Mutations at the interface of an antibody Fv with ribonuclease P protein component 2

The target is ribonuclease P protein component 2 from Sulfurisphaera tokodaii, a subunit of the enzyme that trims the 5′ ends of precursor tRNAs. The site is a largely polar surface of strands and loops, and the binder is an antibody Fv. All structures and effects on binding described here come from a structure prediction model, so they are plausible estimates and not measurements.

Target sequence: MVIFSYRTRIIYIKKIKNKRDTRAKRYVIFDIISEDNFEIREIEEAVRNSVKELGGKIWLDLSNPKVIMIYNNRGIISTNRIGYKIIIASLPLIKKIKNKEVLLVPRRTTGSLKRAKRLIGIE

Starting Fv: VH: QVQLQQSGPRLVRPSQTLSLTCAISGDSVTSYNSFWSWIRQSPSRGLEWLGRTKYTNVWLNYYAVSVKSRITVNPDTSRNQFTLQLNSVTPEDTALYYCARMPVDPGGTRYFDYWGQGTLVTVSS VL: QSALTQPASVSGSPGQSITISCTGTSSDIGKYDNVSWYQQHPDKAPKVLLYDVSKRASGVSSRFSGSKSGNTASLTISGLQAEDQADYHCSSYAEGKQQVFGGGTKLTVL

A model of the two together, with the target as the first chain:
């Protein structure tokens, strides 16, 4: 991403939203490495907070990450073609969830939910 | 119902390697919701945790500081069991050795809900 | 010598309540709420009674209760019964991914 003036960045962001590039789904598969297990909502909140810390509210809104599935210490984050890269960058920055140590490791990104489910061992 | 079955009593000479096996039924050594642990008990030190292992698509291993340089806990997925290996034993390693499951669930963690029957180990010259 | 300190023995009469203490440090009981208690009858493996300070394991009587204040956890047994005569062990999660145990308490029912 090329950094321009503040005014130019806002215009560029608005054009991306208007083109509805956020409709192109992407799925980020990640591993959960921890002594503990966590609920979907706990992981999702941590991911959203990490994205907001890294890219601000603008990138949180554009990427709109949702943790849609956790299975066998692997998860799937639903996002889009514009947002999947900041999701990948944000995952390793999360060190604790509910004051318990965790490492979230991105593994693959795909546009196919069917493939994502197969990759975590569901299908 | 989870059951843990341990190998029988052992007599081991000082400086040798202690090897014990714990067979699991009713659960899997690769369960994503269980740590598999070793704990020993002696009259002088009571219960003493030695180490634990868990599968999370990688193997997490944690060992007690007192034995960290000498201990390995090895899973055997094909036989659904895990082993304790303790190198360079001394008479201070004489104890009753237990394997135990430590569940990982939203309701509670870091406790031992199922235990093996115990294996008496004597280290004597 | 154990990482957690328990009294060596405690006694009580049937029907009474007794409390067993377990004292650790700011690196274990003082830091984490992962405290558990085990009952051990002669020649048997330990059996979990409580975890996370006060939660009862499945099938454990409500006569067993737990609490914690600062670096000290407590197991209370109310309505003491003959079958409660056993050894009792406390355990806590500790810094450095460690697990520690107390030295054990022999409970005698008079």
């Amino acid at each position: 991403m090329v950094i321009f003036s503040y005014r130019t960045r806002i215009i560029y962001i608005k054009k991306i939203k208007n083109k509805r590039d956020t409709r192109a789904k992407r799925y980020v598969i990640f591993d959960i490495i921890s002594e503990d297990n966590f609920e979907i909502r706990e992981i999702e909140e941590a991911v959203r907070n990490s994205v907001k810390e890294l890219g601000g509210k603008i990138w949180l809104d554009l990427s709109n990450p949702k943790v849609i599935m956790i299975y066998n210490n692997r998860g799937i984050i639903s996002t889009n073609r514009i947002g999947y890269k900041i999701i990948i960058a944000s995952l390793p920055l999360i060190k604790k969830i509910k004051n318990k140590e965790v490492l979230l490791v991105p593994r693959r990104t795909t546009g196919s939910l069917k493939r994502a489910k197969r990759l975590i061992g569901i299908e | 119902q989870v059951q843990l079955q341990q190998s029988g009593p052992r007599l081991v000479r000082p400086s040798q390697t202690l090897s014990l096996t714990c067979a699991i039924s009713g659960d899997s050594v690769t369960s994503y919701n269980s740590f598999w642990s070793w704990i020993r008990q002696s009259p002088s030190r009571g219960l003493e945790w030695l180490g634990r292992t868990k599968y999370t698509n990688v193997w997490l291993n944690y060992y007690a500081v007192s034995v960290k340089s000498r201990i390995t806990v090895n899973p055997d997925t094909s036989r659904n069991q895990f082993t304790l290996q303790l190198n360079s034993v001394t008479p201070e390693d004489t104890a009753l050795y237990y394997c135990a499951r430590m569940p990982v669930d939203p309701g509670g963690t870091r406790y031992f809900d199922y235990w093996g029957q115990g294996t008496l180990v004597t280290v004597s010259s | 010598q154990s990482a957690l300190t328990q009294p060596a023995s405690v006694s009580g009469s049937p029907g009474q309540s007794i409390t067993i203490s377990c004292t650790g440090t700011s690196s274990d009981i003082g830091k984490y709420d992962n405290v558990s208690w085990y009952q051990q009858h002669p020649d048997k493996a330990p059996k979990v009674l409580l975890y996370d300070v006060s939660k009862r394991a499945s099938g454990v009587s409500s006569r067993f209760s737990g609490s914690k204040s600062g670096n000290t956890a407590s197991l209370t047994i109310s309505g003491l019964q003959a079958e409660d005569q056993a050894d009792y062990h406390c355990s806590s999660y500790a810094e450095g991914k460690q697990q520690v145990f107390g030295g054990g308490t022999k409970l005698t029912v008079l």

Residues are numbered sequentially along each chain, without an antibody numbering scheme. The site centres on the target's acidic loop S34–E39, flanked by D31–I33, N72–R74, K98, K100 and E101. At the start, target E35 forms salt bridges with heavy-chain R52 and R110 and with light-chain K97. Each design is compared with the baseline, the best sequence so far.

The first design carries heavy-chain Y32→F in CDR-H1, where the tyrosine rests against target N72 and N73. The modelled interface deteriorates slightly. Phenylalanine keeps that packing and its backbone hydrogen-bonds to target N37, but heavy-chain N57 loses a hydrogen bond to target R74. Any cost of removing the hydroxyl may therefore be indirect.

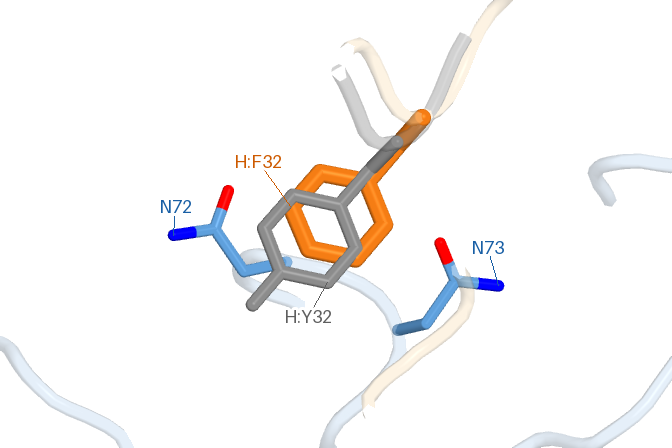
Heavy-chain Y32→F beside target N72 and N73, with the old side chain gray, the new one orange and target residues blue. Dashes in these pictures mark polar contacts in a single prediction; some don't hold up in repeat predictions, and the text doesn't count them.

Heavy-chain N57→F replaces a CDR-H2 asparagine that hydrogen-bonds to target R74 and the N72 backbone. By the model, this design is less likely to bind. The ring lies against target D31, N73 and R74, and neighbouring residues gain backbone bonds, but here these contacts apparently fail to make up for the amide's hydrogen bonds.

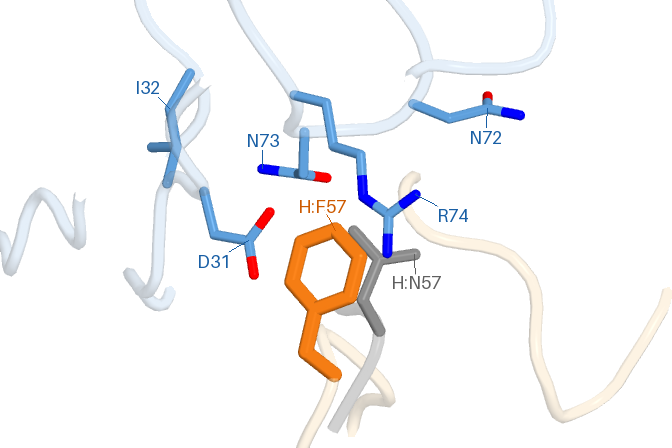
Heavy-chain N57→F with target D31, I32 and N72–R74.

The next design pairs heavy-chain Y32→F with T56→S. The tyrosine contacts target N72 and N73, while the CDR-H2 threonine only grazes target I32–S34 and N73. The modelled interface is about as good as before, and the starting Fv remains the baseline. Serine hydrogen-bonds to target N73 and the backbone of I32 and S34, which may offset the slight cost of Y32→F alone.

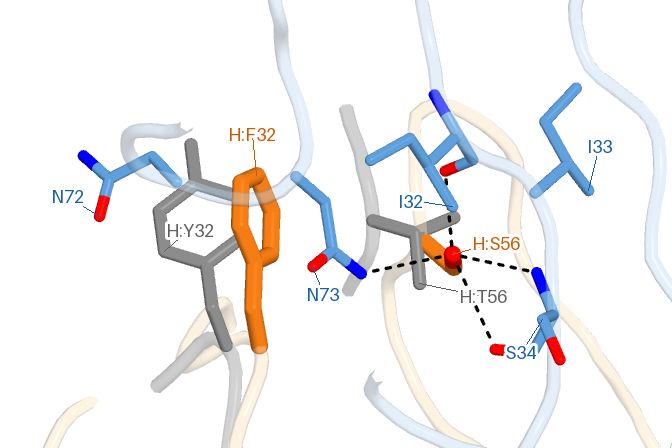
Heavy-chain T56→S and Y32→F with target I32–S34, N72 and N73.

Heavy-chain F35→R and K54→R come together. The CDR-H1 phenylalanine sits against target E35, and the CDR-H2 lysine scarcely reaches target N73. The modelled interface improves, and both mutations enter the baseline. R35 forms a salt bridge with target D36 and bonds to the E35 backbone. R54 lies along target E35 and hydrogen-bonds to N37, N73 and the S34 backbone. Target E35 loses its salt bridge to heavy-chain R110 and its hydrogen bond to light-chain Y93. Arginine's positive charge and multiple donors probably suit this acidic loop, although neither mutation can be credited separately.

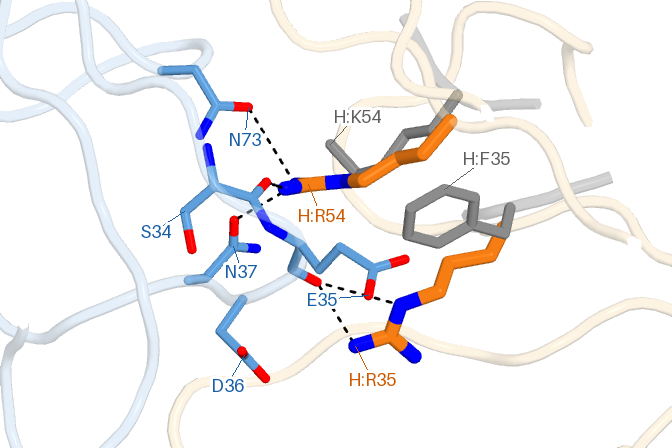
Heavy-chain F35→R and K54→R with target S34–N37 and N73.

Heavy-chain Y32→G removes the ring beside target N72 and N73, while heavy-chain V58→I enlarges a CDR-H2 contact with target I33. The model suggests that this design is probably less likely to bind. Isoleucine still meets I33, but glycine offers only backbone hydrogen bonds, to target N37 and N72. Lost ring packing is a plausible cause, though the isoleucine may contribute.

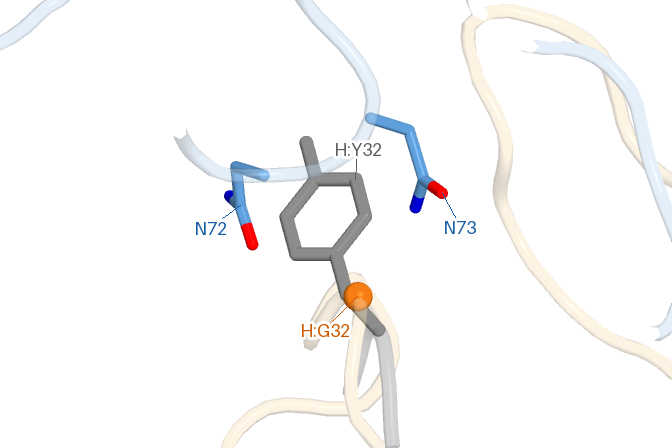
Heavy-chain Y32→G with target N72 and N73.

Another design combines heavy-chain N57→T and R110→H. The asparagine bonds to the target N72 backbone, and the CDR-H3 arginine forms a salt bridge with target D36. Predicted binding is essentially unchanged, so neither is kept. Threonine hydrogen-bonds to target D31 and touches R74, while histidine hydrogen-bonds to D36. The new polar contacts seem roughly to balance the old.

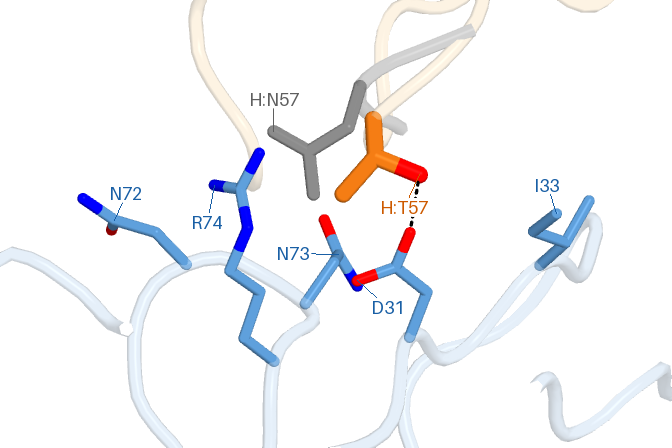
Heavy-chain N57→T with target D31, I33 and N72–R74.

Heavy-chain Y32→L puts a branched aliphatic group where the ring meets target N72 and N73. The modelled interface deteriorates. Leucine retains the same partners, including the backbone bond to target N37, so the contacts do not explain the result. A flat ring may simply fit the two amides better.

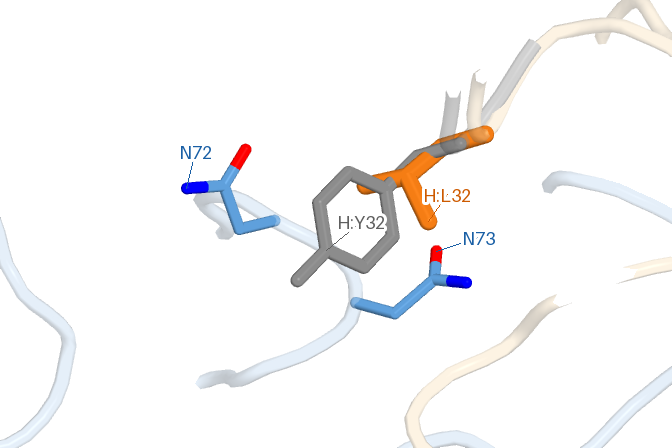
Heavy-chain Y32→L with target N72 and N73.

Heavy-chain T56→H enlarges the residue in marginal contact with target I32–S34 and N73. Binding becomes less likely, by the model. Histidine bonds to the backbone of target I32 and S34 and presses against I32 and N73. However, heavy-chain Y32 loses contact with N73, and heavy-chain N57 loses its bond to target N72, which suggests that the imidazole crowds its neighbours.

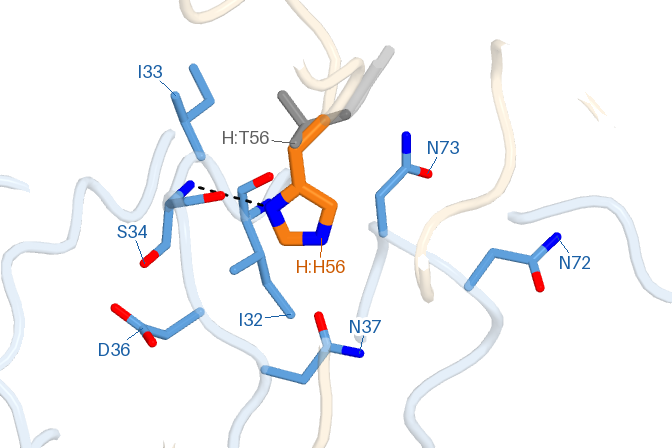
Heavy-chain T56→H with target I32–S34, D36, N37, N72 and N73.

Heavy-chain Y32→F and N57→F now appear together. The tyrosine contacts target N37, N72 and N73, and the asparagine bonds to the N72 backbone. The modelled interface holds about level, and the baseline stands. F32 stays against N72 and N73, while F57 spreads over target D31, I33, N73 and R74. Its added hydrophobic contact with I33 may explain why F57 is tolerated here, although the surrounding sequence also differs from its earlier test.

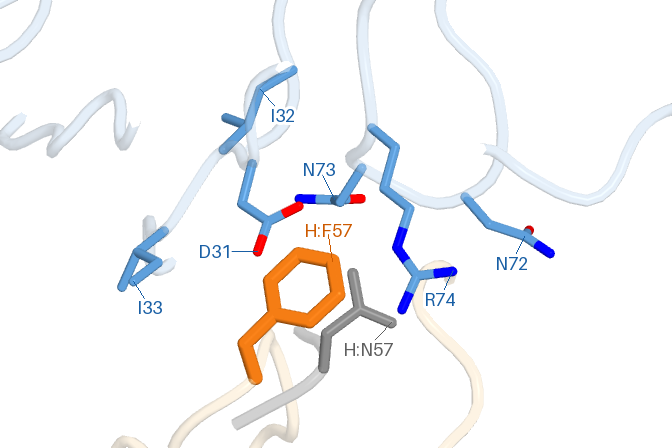
Heavy-chain N57→F with target D31–I33 and N72–R74.

Heavy-chain R54→Y is combined with P106→H in CDR-H3. The arginine hydrogen-bonds to target S34, N37 and N73, and the proline rests on target E39. The modelled interface deteriorates sharply. Tyrosine engages only target E35, while histidine contacts N37 and F38. Heavy-chain Y32 and N33 also lose their bonds to N37, and heavy-chain R35 loses its salt bridge to target D36. Disruption of the polar network around R54 is a likely cause, but the histidine may share responsibility.

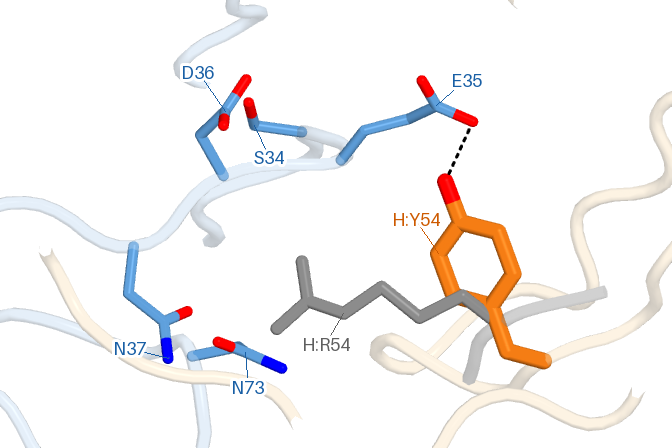
Heavy-chain R54→Y with target S34–N37 and N73.

Heavy-chain P106→N changes only the proline beside target E39. By the model, this design is more likely to bind, and it becomes the baseline. Asparagine touches both target N37 and E39. Elsewhere, heavy-chain R35 gains a salt bridge to target E35, and heavy-chain N57 settles against target R74. The benefit may come from a small shift across the interface, since the new amide makes no hydrogen bond to the target.

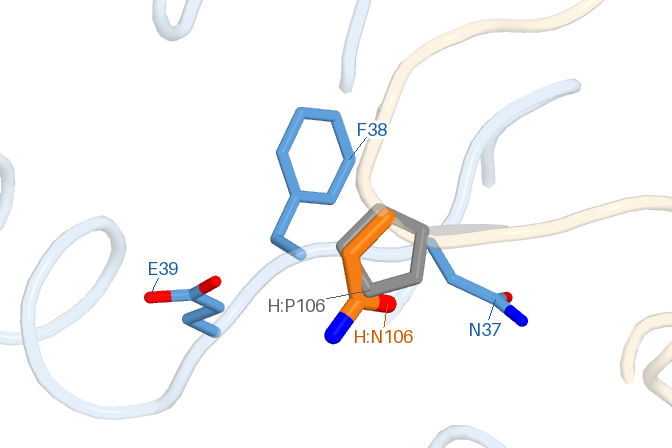
Heavy-chain P106→N with target N37, F38 and E39.

On this baseline, heavy-chain Y32→F again removes the hydroxyl from the ring facing target N72 and N73. The prediction hardly moves, and tyrosine is retained. Phenylalanine makes the same contacts, suggesting that the ring matters more than its hydroxyl.

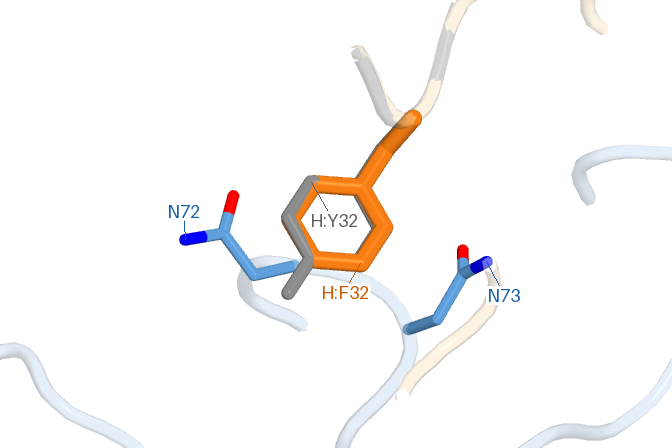
Heavy-chain Y32→F with target N72 and N73.

Heavy-chain Y32→Q and N57→F replace, respectively, the ring on target N72 and N73 and the amide bonded to target N72 and R74. The modelled interface deteriorates. Glutamine keeps both neighbours and adds a hydrogen bond to N73. F57 touches target D31, N73 and R74 without hydrogen bonding, and neither it nor heavy-chain V58 now covers target I33. This resembles the result for N57→F alone, though losing the ring at position 32 may add to the cost.

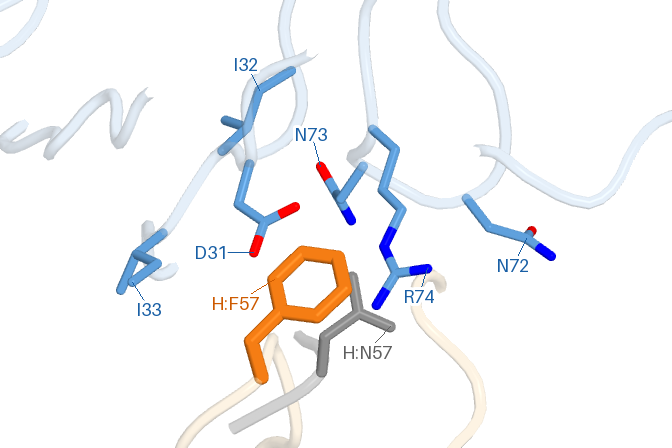
Heavy-chain N57→F with target D31–I33 and N72–R74.

Heavy-chain T56→S is next paired with N106→P, which restores the original proline. The threonine only brushes target I32–S34 and N73, while the asparagine lies against target N37 and E39. The modelled interface improves, and both mutations are carried forward. Serine again hydrogen-bonds to N73 and the I32 and S34 backbone, and heavy-chain N57 exchanges its bond to the target N72 backbone for bonds to the I32 and N73 backbone. Proline spans target N37–E39, and its backbone bonds to target K98. Only S56 separates this design from the earlier baseline that introduced the two arginines, so serine accounts for the predicted gain over that sequence. Without threonine's methyl group, the hydroxyl can probably approach the target backbone more closely.

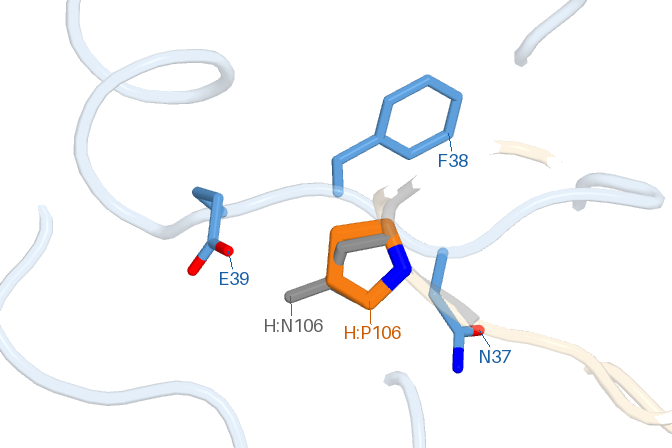
Heavy-chain N106→P with target N37, F38 and E39.

Heavy-chain D105→T removes a negative charge from a CDR-H3 position that hardly reaches target N37. The design is about as likely to bind as the baseline, by the model, and is not kept. Threonine is equally peripheral, which probably explains the lack of effect.

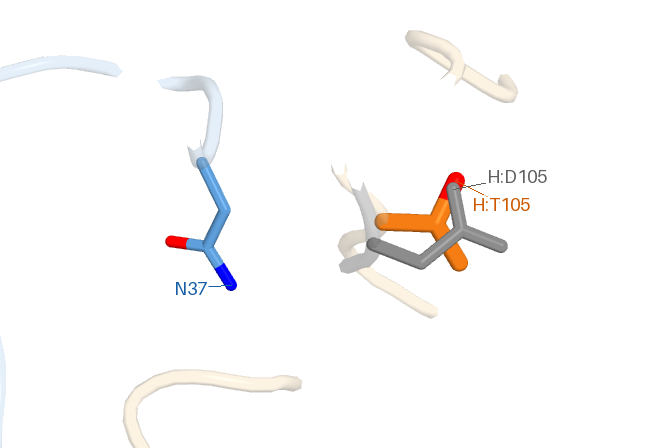
Heavy-chain D105→T with target N37.

The best design overall carries heavy-chain F35→R, K54→R and T56→S, with the original P106 and an unchanged light chain. By the model, it is far more likely to bind than the starting Fv, and its interface is predicted with confidence.

Final Fv: VH: QVQLQQSGPRLVRPSQTLSLTCAISGDSVTSYNSRWSWIRQSPSRGLEWLGRTRYSNVWLNYYAVSVKSRITVNPDTSRNQFTLQLNSVTPEDTALYYCARMPVDPGGTRYFDYWGQGTLVTVSS VL: QSALTQPASVSGSPGQSITISCTGTSSDIGKYDNVSWYQQHPDKAPKVLLYDVSKRASGVSSRFSGSKSGNTASLTISGLQAEDQADYHCSSYAEGKQQVFGGGTKLTVL

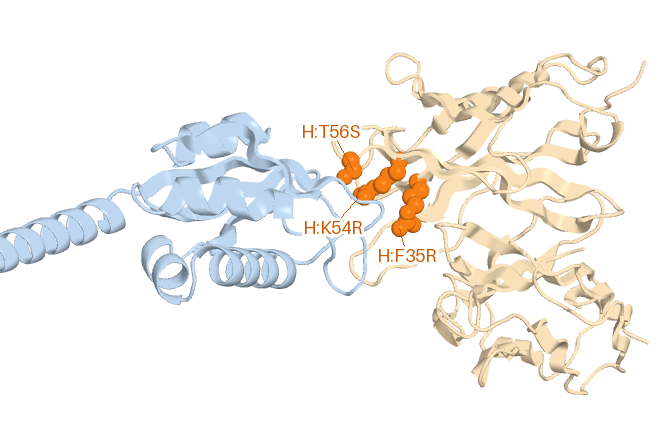
The final complex, with the target pale blue, the binder pale orange and side chains that differ from the start as orange spheres.

The predictions favor a binder that surrounds the target's acidic loop with positive charges and hydrogen-bond donors. Heavy-chain R35, R52 and R110 supply salt bridges to target E35 and D36, heavy-chain R54 bonds along S34–N37, and light-chain K97 pairs with target E101. Beside the target's D31–I33 strand, small polar side chains are preferred: heavy-chain S56 and N57 bond to the target backbone, while heavy-chain V58 and L60 give I33 hydrophobic cover. Heavy-chain position 32 does best with an aromatic ring near target N72, and heavy-chain position 106 accepts proline or asparagine against target N37 and E39.

In the heavy chain, the predictions argue against a non-aromatic residue at 32, a bulky one at 56, and the combination of tyrosine at 54 with histidine at 106. Phenylalanine at 57 is at best neutral. On this polar surface, they favor well-placed hydrogen bonds and salt bridges over added rings.